# Designing a minibinder against SsgB

A tryptophan, with the largest side chain a protein can offer, sits on a strand near the N-terminus of our target, the sporulation-specific cell division protein SsgB from Micromonosporaceae.

Here is the target: MATKRSAWQLLEGHAYSATVDGRVSVGLGYAADDPYAVHLIVSADATAASCWVFARDLLIAGLTGTAGQGDVLVGLQPGGTVVSVVLRNGRDVLGIDLPRLPLCRFAADMLAIVPRGSEAGHVDLDAELRSLLA

And here is our starting binder, 65 residues long: MDLSKYKFDIDVYDKGDSYELDIKIEDEDGNENEFVANFTKEFLKKSSLAEILLFILPILEFVLR

Co-folded model of the target and the binder:
């Protein structure tokens, strides 16, 4: 018998880009069997969503400052209650402002599932090597 | 998806600005999935029931795969 553990946070945000300026629904997902990564799902309506994957540690660092890695920036706005996530895909840039408190709760949920330093114990190295060599 | 094949145990907690759902799901083979899902009350006010179900369905499929 196996037990899988995951956490999800659903919330409203404000998106801004060349084509979007308005409220969006946002889902954040984390699972123990992918312990380094956070999944972010963004949808302006029920018919379409975009999905992004980035480092858990980047999200956590962005709750208290500004952090960037690759195509993702996460930063706490002045005032301390709003976190901005900036996502780049080629030349397209999407910014999303999210309330900080739900993100802090999500971070606590992630760390309760896989504490810092224990991530490697949740990774099936043989499965990852098979995926890379396939 | 045939949800009748699963056993659900859902606890709901009001956190003030959000609801937390602690969900345990057991499939017919006895495999357990545990997840916590937090929904802000703002998210719930924006969304119709149909919109909520469509947004949540990928989460359920991910958990139950």

Every structure and binding outcome you will meet is computed, with no experiment behind it. We compare each variant with the current lead, initially the starting design, which the model cannot place reliably on SsgB. Mutations are always in the binder.

## The binder's helices

We begin with L54G, in the second helix, where the leucine has no contacts we can trust. Per the model, L54G probably leaves recognition of the target unchanged. The glycine makes no lasting contact, and we keep the starting design.

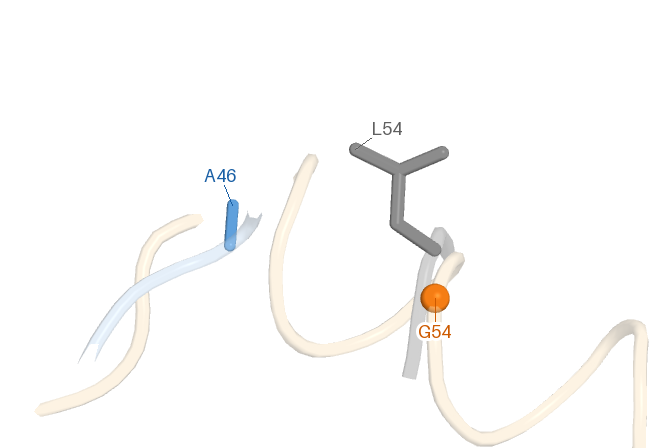
L54G near target A46, with the old side chain gray, the new one orange and target residues blue. Each close-up shows one of several predicted models, with close polar atoms joined by dashes; the text goes by what most predictions agree on, which may be fewer bonds.

At the same leucine, L54F is expected to leave binding as is. The ring lies against target A46, A48 and A49, but touching this alanine-rich loop seems to earn little, so the lead stays.

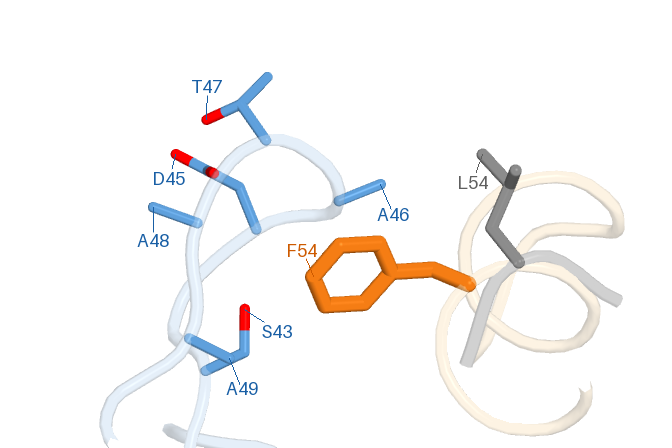
L54F with target A46, A48 and A49.

F43L changes a first-helix phenylalanine whose partners are equally uncertain. If tested, it should come out behind the current lead. The variant also lacks a reliable pose, so contacts cannot tell us why.

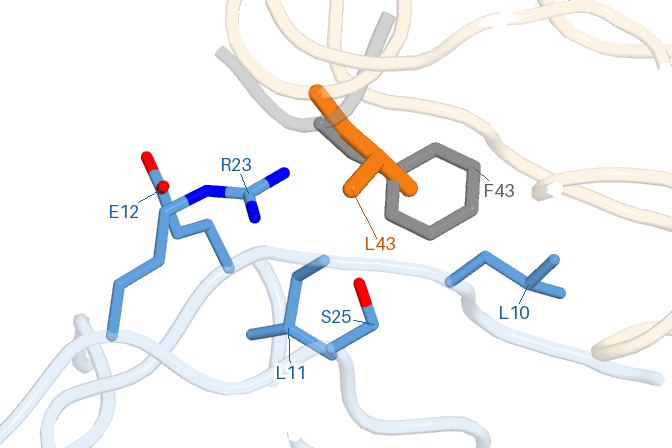
F43L with target L10, L11, E12 and S25.

E51V replaces a second-helix glutamate, again without known partners. This sequence is predicted to bind more tightly, and becomes the current lead. We now have a pose, with V51 against target A46. Target D45 is close by, so removing a negative charge may relieve repulsion.

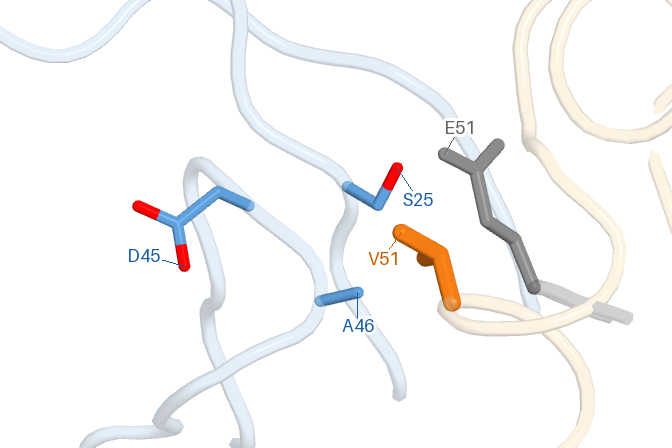
E51V with target S25, D45 and A46.

## The paired strands and the neighbouring sheet

Next comes E34R+F43L+F55V. Binder E34, in the third strand, touches target T3 and makes backbone hydrogen bonds with K4 and S6. Binder F43 rests on target L10, L11, E12 and S25, while F55 covers L10, S25 through G27, I41 and S43. Per the model, the combination probably impairs recognition severely. The pose becomes unreliable. Shrinking both aromatics may hollow out the interface, and arginine may be repelled by target R5, but we cannot apportion the blame.

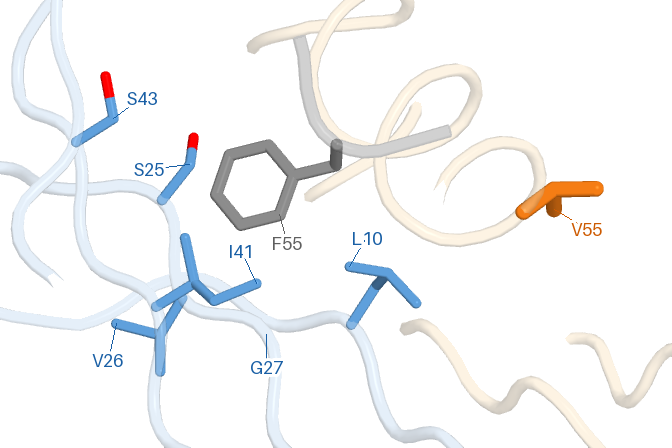
F55V, laid onto the earlier design's pose, with target L10, S25, V26, G27, I41 and S43.

Now take V36I+K45E. Binder V36 pairs its backbone with target S6 and W8, our tryptophan, and touches A7 and D109. K45, in the first helix, has no steady partner. The pair is expected to improve binding, and we carry both forward. I36 keeps the pairing and the D109 contact, while E45 stays clear of the target, so the contacts leave the gain unexplained.

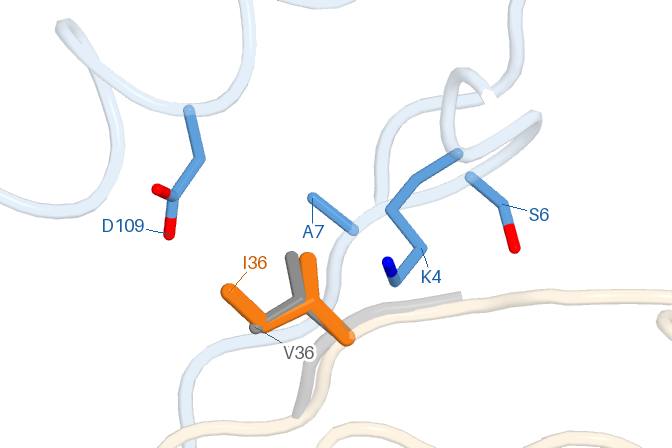
V36I with target S6, A7 and D109.

I36F+K46I+R65Y changes that isoleucine, a first-helix lysine lying against target R23, and the terminal arginine, which forms a salt bridge with target D33. If tested, it should come out far behind the current lead. F36 stays paired but leaves D109, I46 touches target E12, R23 and V24, and Y65 only grazes D33. Binder F35 also loses target W8. The missing salt bridge is one plausible cause among several.

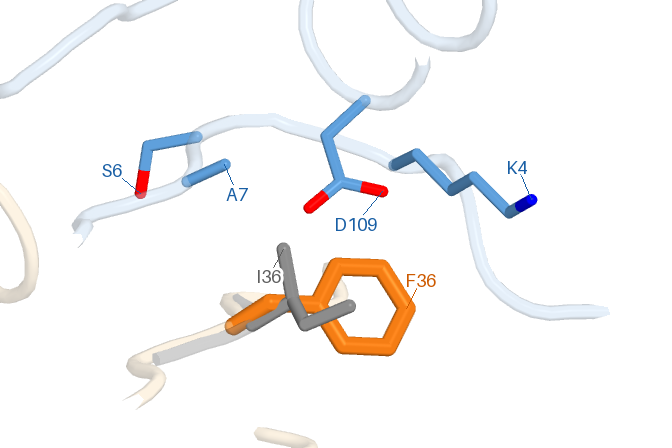
I36F with target S6, A7 and D109.

F39G removes a third-strand ring that rests on target L10. This sequence is predicted to bind far more loosely, and it has no dependable pose. Glycine probably both uncovers the leucine and makes the pairing strand more flexible.

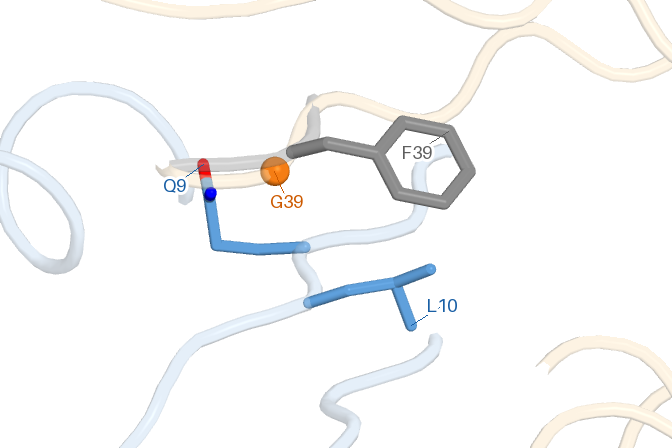
F39G with target Q9 and L10.

## The rim of the interface

S47I sits in the loop between the binder's helices, where serine hydrogen-bonds to target E12 and S25. Per the model, it probably impairs recognition. Isoleucine finds no steady partner, and binder K46 ends up near the like charge of target R23. A small polar side chain seems better suited to these polar neighbours.

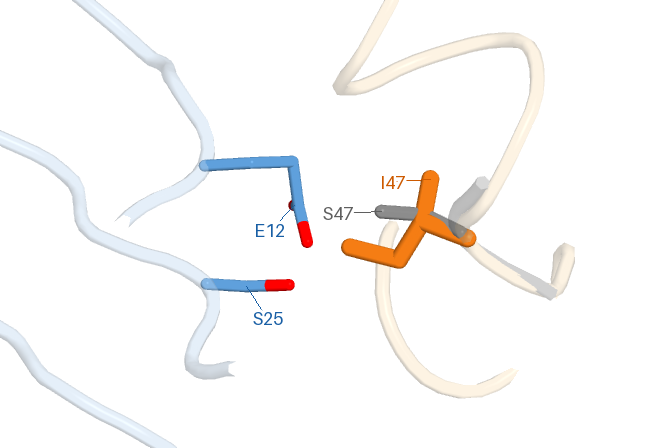
S47I with target E12 and S25.

In I23V+N33Y+K46N, the binder's strand residues I23 and N33 start without stable target contacts, while K46 lies against target R23. The combination is expected to improve binding, and becomes the current lead. V23 remains out of contact, Y33 leans on target K4, and N46 touches E12 and R23. Elsewhere, binder E32 gains a hydrogen bond to target T3 and V63 reaches W8, although S47 loses its bond to S25. The extra coverage may help, but no mutation can claim it alone.

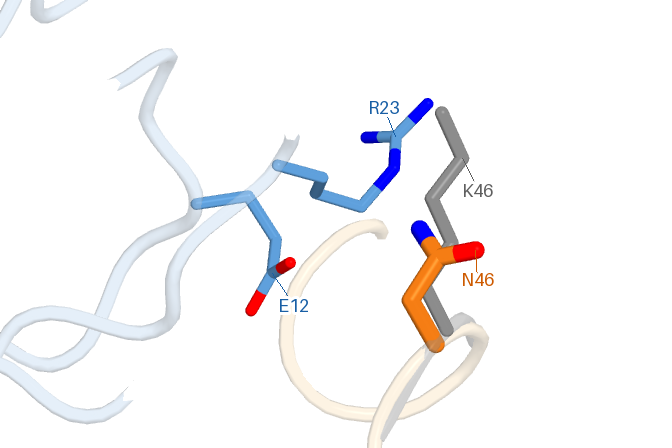
K46N with target E12 and R23.

E34M+I36G alters two residues paired with the target's strand, and E34 now also forms a salt bridge with target R5. If tested, this variant should come out behind the current lead. Both positions keep their backbone hydrogen bonds, but methionine cannot keep the salt bridge. That loss, a more flexible strand at the glycine, or both could be responsible.

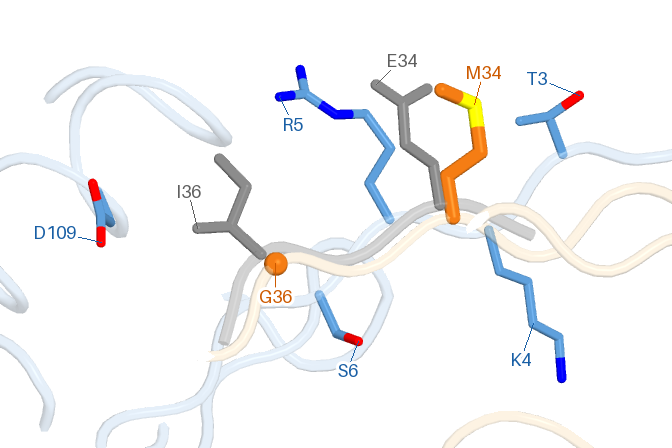
E34M+I36G with target T3, K4, R5 and S6.

## The second helix and its surroundings

P58I replaces a mid-helix proline that has no steady target contact. This sequence is predicted to bind far more tightly, and we adopt it. I58 settles against target I41. Binder N46 and S47 gain hydrogen bonds to target E12 and S25 respectively, and V51 reaches D45. Isoleucine probably does two jobs, adding a hydrophobic contact and restoring the backbone hydrogen-bond donor that proline denies a helix.

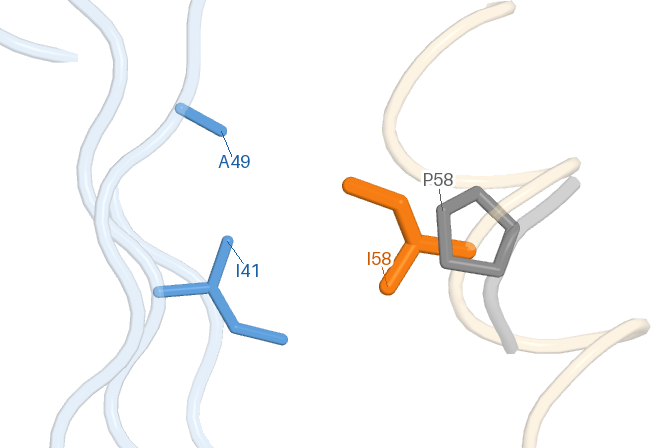
P58I with target I41 and A49.

Next door, I59Y changes a residue resting on target W8. Per the model, it probably impairs recognition severely. Yet the tyrosine touches W8, G27 through G29 and I41, and hydrogen-bonds to the backbone of G27 and L28. Meanwhile, binder F62 loses W8, and S18 and N46 lose their bonds to target R105 and E12. The larger ring seems to make its contacts at the expense of the surrounding fit.

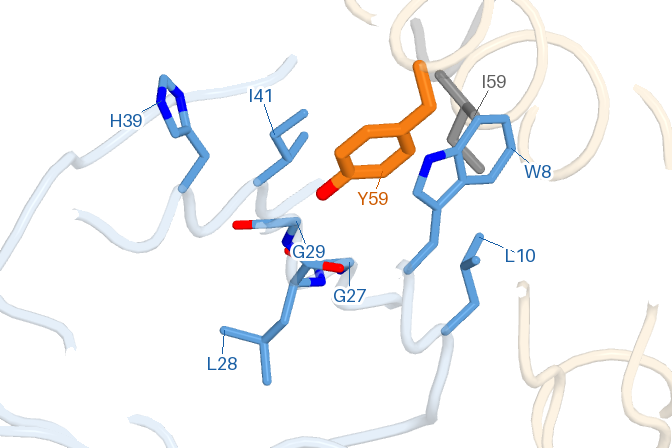
I59Y with target W8, G27, L28, G29 and I41.

Consider N46K+V51Q. Binder N46 hydrogen-bonds to target E12 and touches R23, while V51 lies against D45 and A46. The pair is expected to leave binding as is, so the lead stays. K46 still touches E12 and R23, with a backbone hydrogen bond to the latter. Q51 keeps valine's contacts and bonds to the backbone of target S43 and A44. Position 51 apparently need not be hydrophobic, though the two mutations could offset each other.

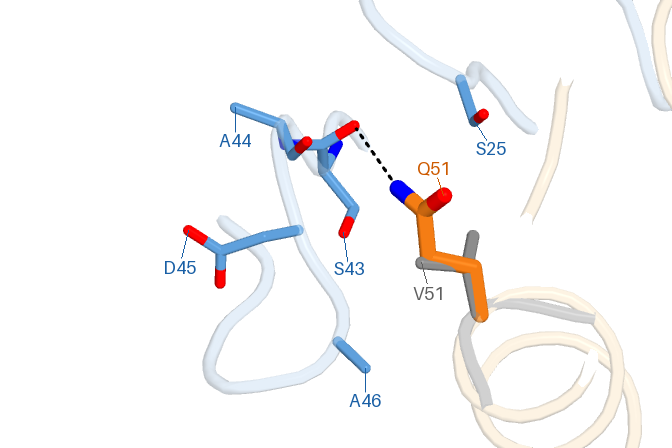
V51Q with target S43, A44, D45 and A46.

We return to L54F, now with the leucine resting on target A46. If tested, it should come out level with the current lead, which we keep. The ring adds target S43 and A49, while binder V63 loses W8. As before, bulk here seems to buy little.

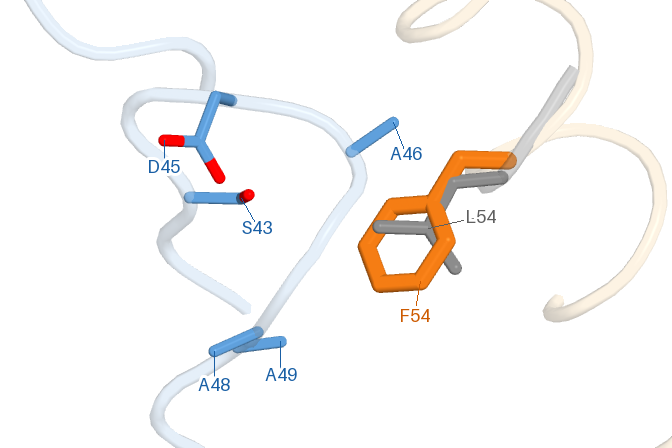
L54F with target S43, A46 and A49.

F55M replaces the ring spanning target L10, S25 through G27, I41 and S43. This sequence is predicted to bind about as tightly, and the lead is unchanged. Methionine gives up G27 and S43 but retains the rest, which suggests that a long hydrophobic side chain is enough.

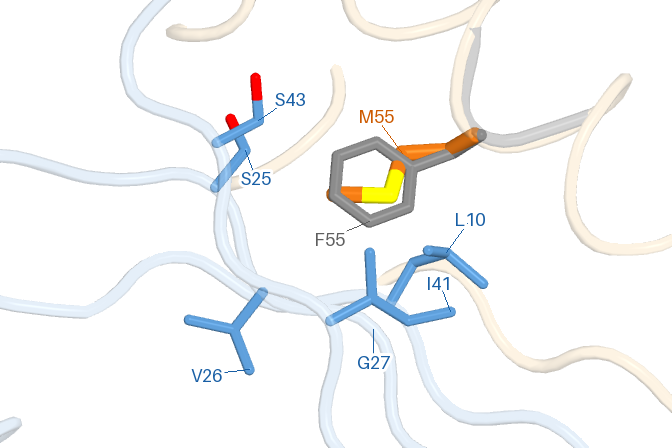
F55M with target L10, S25, V26 and I41.

## What SsgB wants

The best design overall carries I23V+N33Y+V36I+K45E+K46N+E51V+P58I. It has a confidently modelled interface and is predicted to bind far better than the start.

Its sequence is: MDLSKYKFDIDVYDKGDSYELDVKIEDEDGNEYEFIANFTKEFLENSSLAVILLFILIILEFVLR

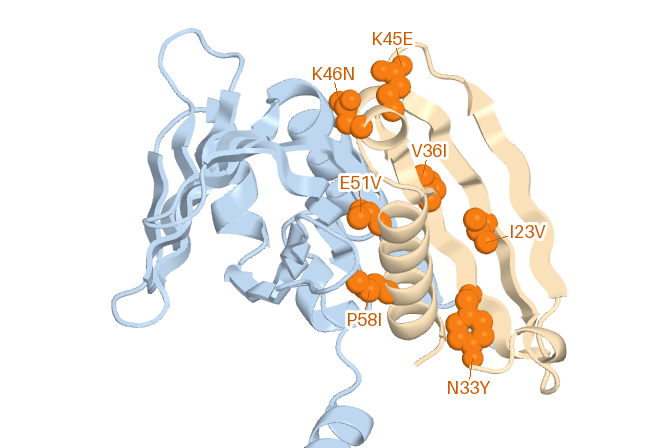
The final complex, with the target pale blue, the binder pale orange and side chains that differ from the start as orange spheres.

The predictions favor a binder strand, residues 32 to 40, that pairs backbone to backbone with target K4 through L10. Beside it, they favor hydrophobic cover: binder F39, F43 and either phenylalanine or methionine at 55 over target L10, I58 against I41, and F35, I59, F62 and V63 around W8.

At the rim, the favored design has complementary polar partners. Binder E34, D17 and R65 form salt bridges with target R5, R105 and D33 respectively, and S47 hydrogen-bonds to S25, though only the serine is tested alone. Position 54 is tolerant, and 51 appears to suit an uncharged residue.

The predictions argue against glycine in the pairing strand, leucine at 43, isoleucine at 47, glutamate at 51, proline at 58 and tyrosine at 59. Above all, they favor a hydrophobic side chain that fits its place over one that merely touches more of SsgB.